Nanobody variants against a Micromonospora flavin reductase

Target, flavin reductase from Micromonospora: MTDGAERPGVRADEHAPTTPGWNCGSCGEEWPCATKRGRLLAEYGGDRAMLSVYLGSCLAAATEDLRTAPVMSLQDRFIGWIPRRR

Starting nanobody, numbered sequentially along its chain: EVQLVESGGGLVQPGGSLRLSCAASGRTSSIYVMAWFRQAPGQEREFVAGIILVVESTLYADSVRGRFTNSRDNSKNTLYLQMNSLRAEDTAVYYCAASGPKRGDGNGPIALFWYWGQGTLVTVSS

Structure prediction before any mutation:
């Protein structure tokens, strides 16, 4: 039985998170990595609220996986980087 | 397995106020984000307001910032949307939505929400 690790469309440059460690599967940096952050900003444009909603869901999942990390540190990592631009 | 029920919609004059409620039931421990969306006739469903439950952070679309306020009651299973200074362009069916489990890949914000209410109509008209 295959586990859930392999999905259609996963490629080396997708910059998707690994779980439960939440590192970038492409570059190994903490997710969301610099590349993914840039792509997310481009994808969501000026819709910061929707980007924050998406990453907030990821944050909630990450708090269950990264139990030793302070929640406020994870909040900064997942959401706090999002610039307030139009 | 999560059910969302909206209430509080109605007819109101411009400048008026309404308070929408969304009661969640079922396996609510799996919900990470709750939000309000709205859909006017002929338009796509759009985000209005949300709350990230683990940090209790509230988020607003620019079109409603300063006029609408998201909040929860002490039971943590009811989301409210206080809508003030209502305008004709706020007329829409308002939907409550709640997240499912997510693993961080970007499928767009609407796909994040697995659970939806049936909607409550808000009409702002003279």
């Amino acid at each position: 039985m295959t586990d859930g690790a392999e999905r259609p469309g996963v490629r080396a440059d997708e910059h998707a998170p690994t779980t439960p460690g939440w590192n970038c599967g492409s570059c190994g940096e903490e997710w969301p990595c610099a590349t993914k952050r840039g792509r997310l900003l481009a994808e969501y444009g000026g819709d910061r609220a929707m980007l924050s909603v998406y990453l907030g869901s990821c944050l909630a999942a990450a708090t269950e996986d990264l139990r030793t990390a302070p929640v406020m540190s994870l909040q900064d990592r997942f959401i706090g980087w999002i610039p307030r631009r139009r | 397995e999560v059910q969302l029920v909206e209430s509080g919609g109605g007819l109101v004059q411009p400048g008026g106020s309404l308070r929408l409620s969304c009661a969640a039931s079922g396996r609510t421990s799996s919900i990470y984000v709750m939000a309000w969306f709205r859909q006017a006739p002929g338009q796509e469903r759009e985000f209005v307001a949300g709350i990230i439950l683990v940090v209790e952070s509230t988020l607003y679309a620019d079109s409603v910032r300063g006029r609408f306020t998201n909040s929860r009651d002490n039971s943590k299973n009811t989301l409210y949307l206080q809508m003030n200074s209502l305008r004709a362009e706020d007329t829409a069916v308002y939907y409550c939505a709640a997240s499912g489990p997510k693993r961080g890949d970007g499928n767009g914000p609407i796909a994040l929400f697995w659970y939806w209410g049936q909607g409550t109509l808000v009409t702002v008209s003279s």

All structures and binding outcomes here are computer predictions, with nothing measured at the bench.

1. With G108N and P109V in CDR3, does the nanobody bind more tightly than its parent, the starting design? Prediction: yes, much more tightly. P109 lies against target M50, whereas V109 also reaches target Y44 and V53, and N108 finds no lasting partner. The loop's backbone hydrogen bond from G104 to target Y54 goes, while one from G106 to target Y44 appears. Valine plausibly fills this hydrophobic patch better, though the two changes are not tested separately. This variant becomes the parent.

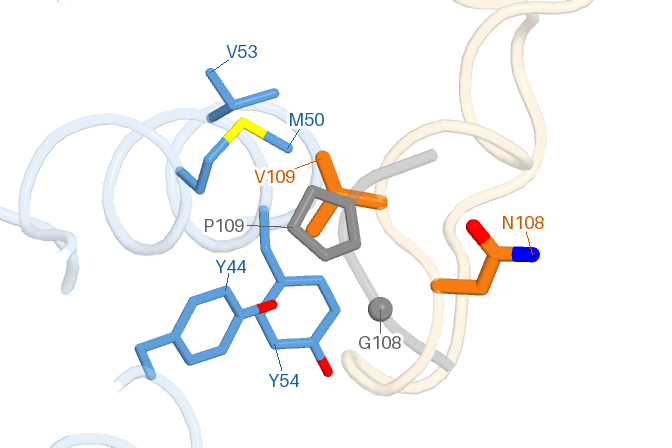
P109V and G108N near target Y44, M50, V53 and Y54, with old side chains gray, new ones orange and target residues blue. The close-ups each come from a single predicted structure, whose polar contacts are dashed; the discussion ignores those that don't recur across predictions.

2. Gain, loss or no change from S57A in CDR2 and G106I in CDR3? Prediction: essentially no change. Binder position 57 only grazes the target either way. I106 trades the backbone hydrogen bond to target Y44 for side-chain contact with target Y44, L51 and Y54, while binder V109 loses touch with that tyrosine at 44. The gains and losses may cancel, and the parent stays.

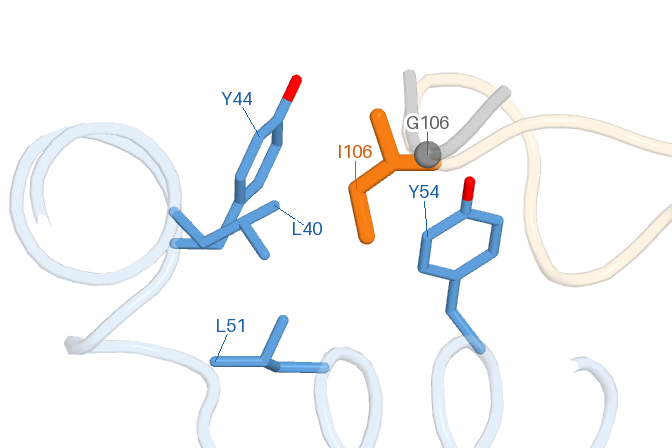
G106I beside target L40, Y44, L51 and Y54.

3. Do L59W in CDR2 and G106T in CDR3 do anything to binding? Prediction: yes, they weaken it greatly. Binder L59 rests on target S52 and V53. The bulkier tryptophan leaves V53 and spreads over target R48, A49, S52 and R84. The backbone hydrogen bond at binder 106 switches from target Y44 to Y54. Either shift could be costly, and neither change is kept.

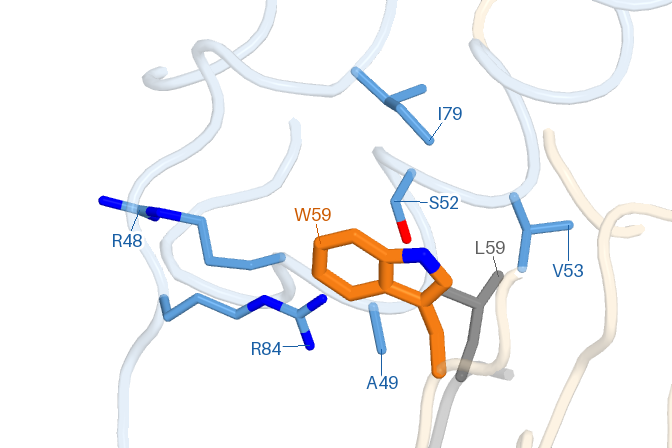
L59W among target R48, A49, S52, V53 and R84.

4. Does the variant with V33A in CDR1 and L112I in CDR3 bind more tightly than the parent? Prediction: no, far less tightly. Alanine only brushes target S57, which valine sits firmly against. I112 keeps leucine's contacts with target Y54 and S57 and adds C58. However, the nanobody shifts, losing the G106 hydrogen bond and V109's hold on target Y44 and M50. New contacts from binder F37 and I110 apparently cannot compensate, so the parent stands.

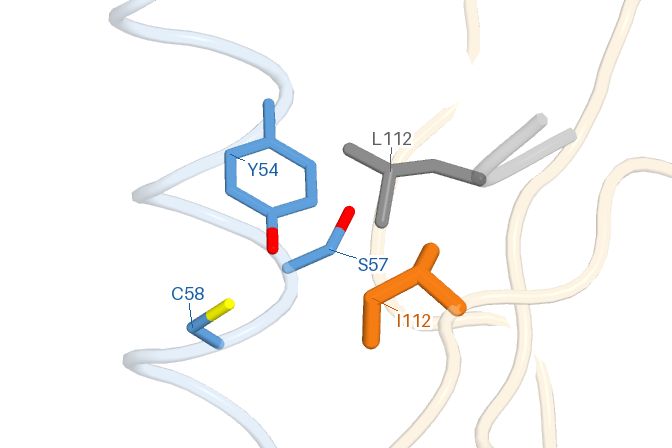
L112I near target Y54, S57 and C58, with the old binder overlaid on the new pose.

5. Is it gain, loss or no change for Y32M in CDR1 with G104Y in CDR3? Prediction: a loss. The ring of binder Y32 covers target S57, A60 and A61, but methionine reaches only A60. Y104 skims target Y54 just as glycine does. Losing a broad ring over small helix residues is the likelier cause, and both changes are dropped.

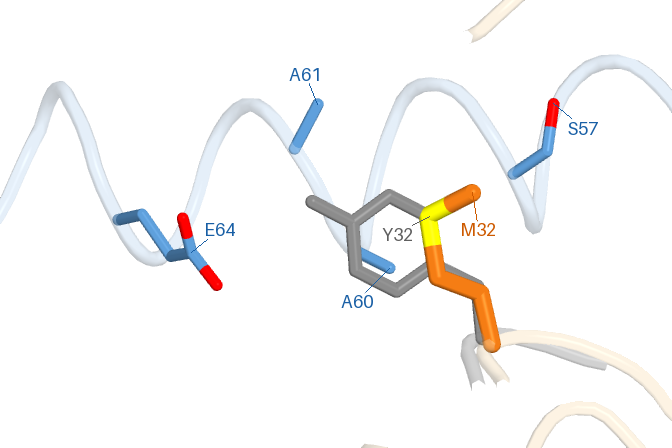
Y32M facing target S57, A60, A61 and E64.

6. Does pairing L59I in CDR2 with L112E in CDR3 affect binding at all? Prediction: not really, it is neutral. I59 retains target S52 and V53 and adds A49, while the charged E112 gives up leucine's contacts with target Y54 and S57. The nanobody shifts, bringing its A111 against target Y54 and loosening G106 and V109 from target Y44. The contacts do not explain why this costs so little. The parent remains.

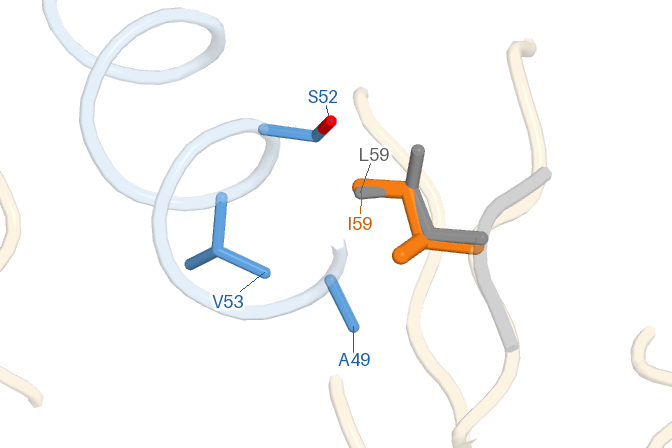
L59I next to target A49, S52 and V53.

7. Do V55T and S57E, both in CDR2, give tighter binding than the parent? Prediction: no, much weaker binding. Both new side chains hydrogen-bond to target Q75, but threonine loses valine's contact with target L59. Polar groups must shed water to enter an interface, and the new bonds may not repay that cost beside a hydrophobic surface. Neither change carries forward.

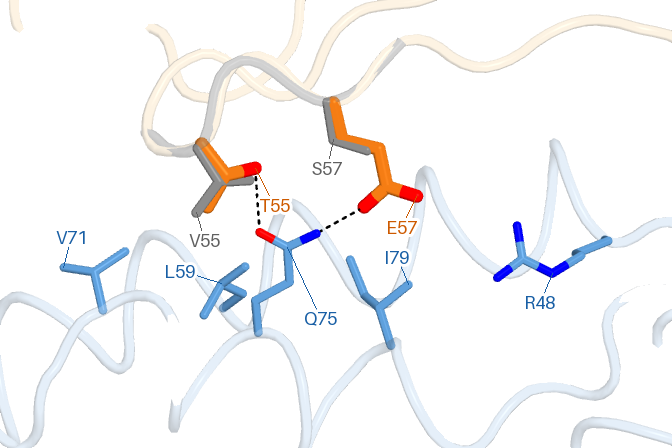
V55T and S57E near target L59, V71, Q75 and I79.

8. Gain, loss or no change from Y32F in CDR1 and R103K in CDR3? Prediction: a large loss. Despite keeping the ring, F32 touches only target A60, releasing S57 and A61. K103 preserves the positive charge and arginine's contact with target W22, and adds C58. Tyrosine's hydroxyl may help seat the ring, although the lysine could share the blame. The parent is retained.

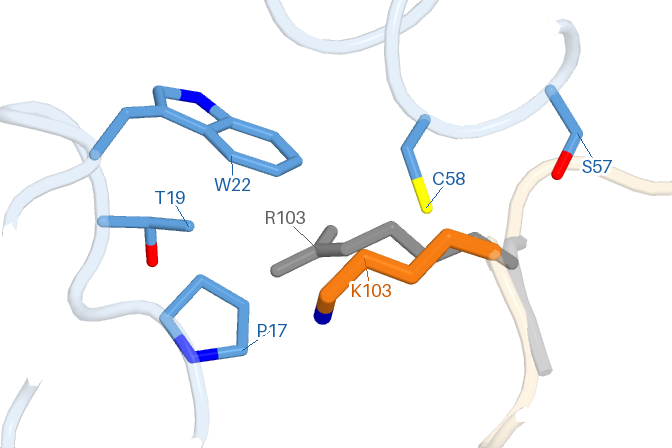
R103K near target T19, W22, S57 and C58.

9. Do I52D and S57D in CDR2 make any difference to binding? Prediction: yes, they weaken it severely. In the parent, binder I52 lies over target G56 and binder S57 is at the fringe of target Q75. The variant cannot be placed reliably, so its contacts are unknown. A glycine in a helix offers no side chain to pair with a charge, which probably makes aspartate a poor neighbor. The variant is set aside.

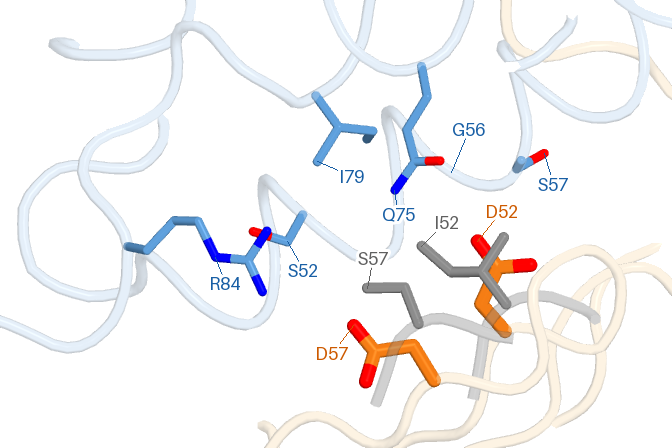
I52D and S57D with target S52, G56, Q75 and I79.

10. Does the CDR3 variant with N107K and V109Y hold the target more tightly than the parent does? Prediction: no, far less tightly. K107 only skirts target E43 and Y44, forming no salt bridge. Y109 keeps target M50 but loses valine's contacts with Y44 and V53, suggesting that the ring is too large to nestle there. Binder S99, P101 and K102 gain contacts as Y32 and V54 each lose one. Both changes are discarded.

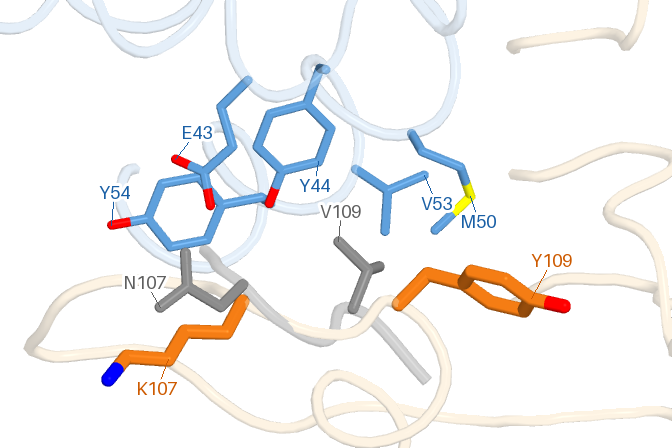
V109Y and N107K near target E43, Y44, M50 and V53.

11. Gain, loss or no change when V55I in CDR2 joins N107T in CDR3? Prediction: a gain. Like valine, I55 meets target L59 and Q75, and like asparagine, T107 hardly reaches target E43. Elsewhere, binder R103 settles against target S57, and the backbones of G104 and D105 hydrogen-bond to target Y54 and K36, respectively. A fuller hydrophobic fit or a better-seated CDR3 could be responsible. This variant is the new parent.

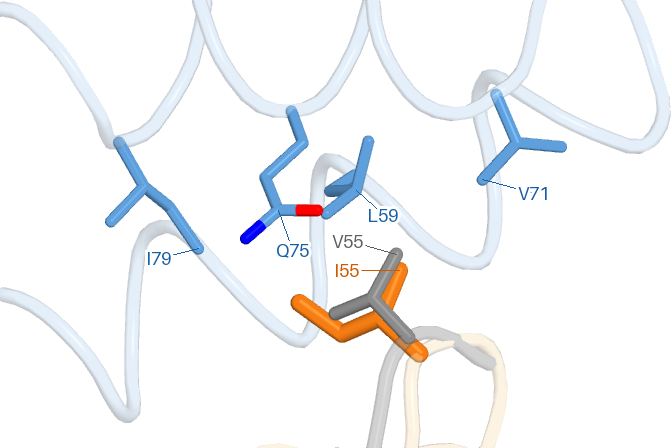
V55I beside target L59, V71, Q75 and I79.

12. Do V54I in CDR2 and L112N in CDR3 alter binding? Prediction: yes, they weaken it sharply. Binder V54 fits against target L59, A60 and T63, whereas isoleucine keeps only T63 and reaches toward V71. N112 abandons leucine's contacts with target V53 and S57, and binder D105 loses its bond to target K36. Since glutamate at 112 is tolerated in variant 6, the larger residue at 54 is a reasonable suspect. The parent stays.

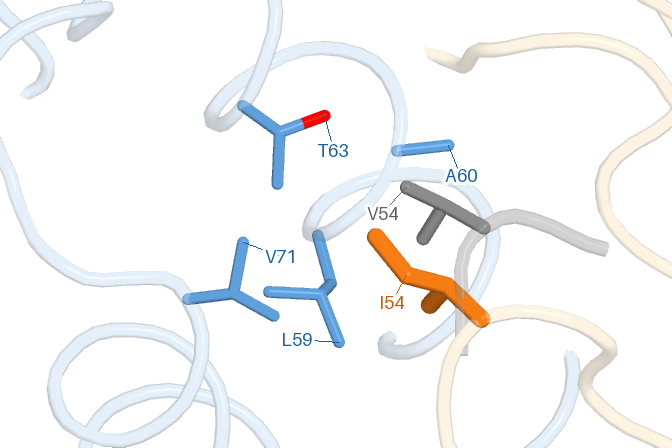
V54I among target L59, A60, T63 and V71.

13. Does the nanobody bind more tightly with I52L and V54L in CDR2? Prediction: no, much less tightly. L52 still covers target G56, but L54 exchanges target A60 for V71. Binder Y32 also comes away from target S57, A61 and E64, as binder P101 moves onto A60 and A61. Shape seems to matter here even when the chemistry stays hydrophobic. Neither change is kept.

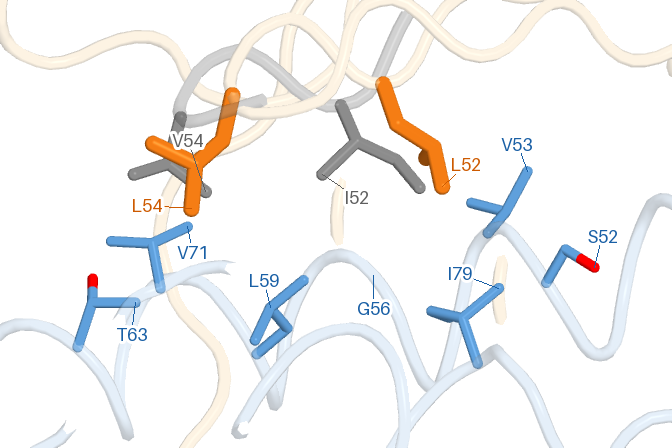
V54L and I52L near target G56, L59, T63 and V71.

14. Gain, loss or no change from V33I in CDR1 and W114D in CDR3? Prediction: a large loss. I33 adds target V53 and G56 to valine's contact with S57, yet binder Y32 loses target S57 and A61, and binder V54 loses A60. Position 114 has no persistent target contact before or after. Isoleucine may crowd its neighbors, or tryptophan may be needed to support the loop. The parent carries on.

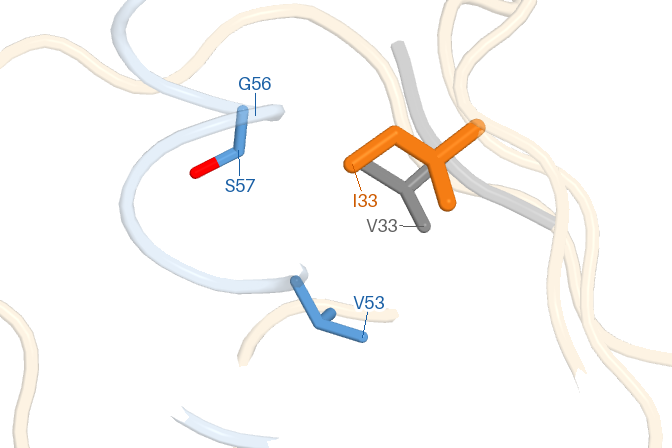
V33I facing target V53, G56 and S57.

15. Do T107E and L112M in CDR3 have any effect on binding? Prediction: yes, they weaken it greatly. E107 loses threonine's faint contact with target E43, perhaps through repulsion between like charges. M112 leaves target V53 and S57 for Y54. Binder R103 moves off target S57 and C58 into a salt bridge with E64, and G104 loses its backbone hydrogen bond. The rearranged loop appears to fit less well, and the variant is dropped.

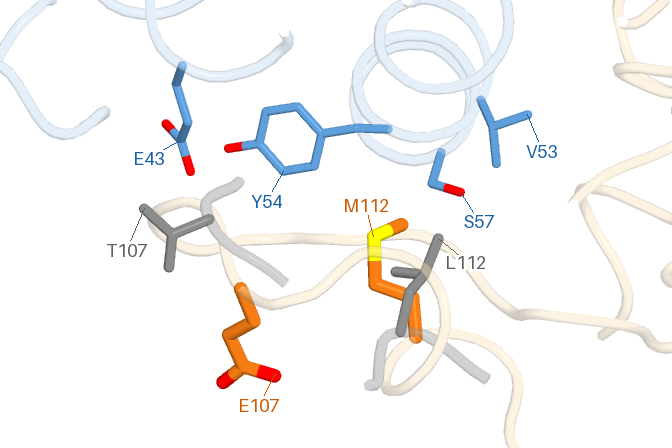
L112M and T107E near target E43, V53, Y54 and S57.

16. Is binding tighter than the parent's with Y32Q in CDR1 and G106S in CDR3? Prediction: no, far weaker. In this parent, Y32 spans target S57, A60, A61 and E64 and hydrogen-bonds to E64, while glutamine touches only A60. S106 keeps the backbone bond to target Y44, adds a hydrogen bond to E43 and contacts Y54, but binder G104 and D105 lose their backbone bonds. Those losses probably outweigh serine's additions, so the parent stands.

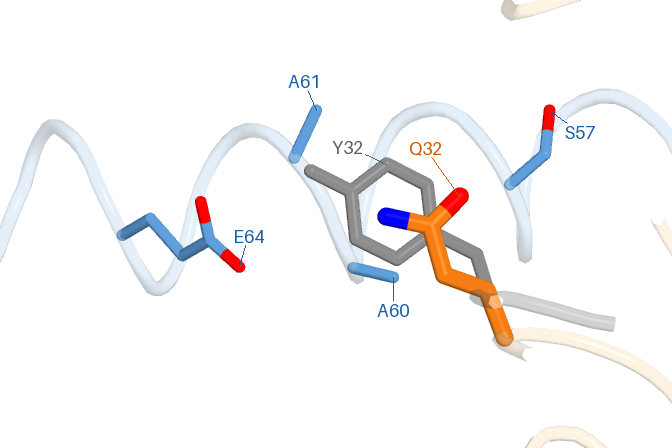
Y32Q opposite target S57, A60, A61 and E64.

17. Gain, loss or no change from V54L in CDR2 with F113I in CDR3? Prediction: a large loss. L54 retains target T63 but not L59 or A60, and I113 loses the contact that phenylalanine makes with target V53. The nanobody shifts, and its R103 and G104 lose their holds on the target. Either change could unseat it, and neither is kept.

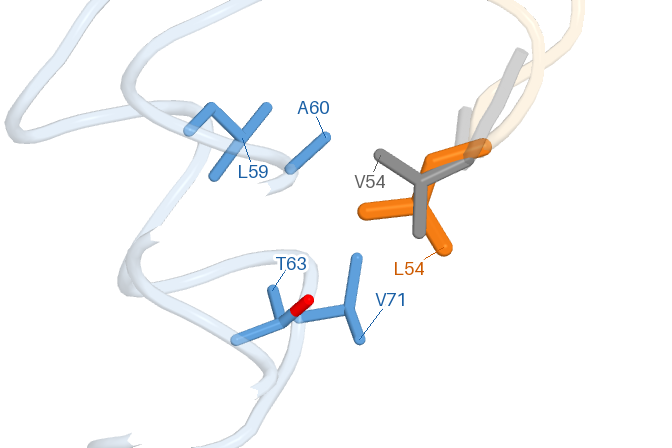
V54L near target L59, A60, T63 and V71.

The best design is variant 11, which carries V55I, N107T, G108N and P109V. It has a confidently modelled interface and is predicted to bind much more tightly than the starting nanobody.

Final sequence: EVQLVESGGGLVQPGGSLRLSCAASGRTSSIYVMAWFRQAPGQEREFVAGIILVIESTLYADSVRGRFTNSRDNSKNTLYLQMNSLRAEDTAVYYCAASGPKRGDGTNVIALFWYWGQGTLVTVSS

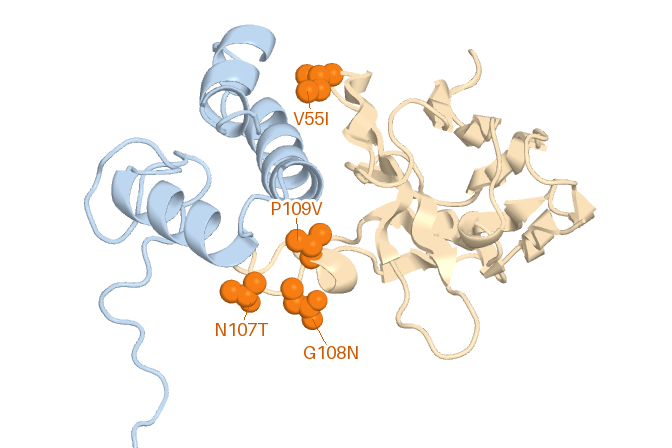
The final complex, with the target pale blue, the nanobody pale orange and side chains that differ from the start as orange spheres.

The predictions favor close hydrophobic cover of the target helix around V53, S57 and A60. Because every variant pairs two changes, preferences at single positions are inferences. In CDR1, they point to tyrosine at 32, spanning the helix and hydrogen-bonding to target E64, and valine at 33. In CDR2, they favor isoleucine at 52 over target G56, valine at 54 against target A60, isoleucine at 55 beside target L59, a small neutral residue at 57, and leucine or isoleucine at 59. From the framework, F47 covers target A49, M50 and V53, and D62 forms a salt bridge with target R85, though neither is varied.

In CDR3, the predictions favor valine at 109 among target Y44, M50 and V53, with L112 and F113 also against V53, although 112 tolerates glutamate in one pairing. Binder R103 lies along the helix, while the backbones of 104, 105 and 106 hydrogen-bond to target Y54, K36 and Y44, respectively.

The modelled losses argue against replacing binder Y32, enlarging 54, placing large rings at 59 or 109, and putting acids at 52 or 57. An extra hydrogen bond or salt bridge does not by itself bring a predicted gain, so the safer choice is a side chain that fits without displacing the existing contacts.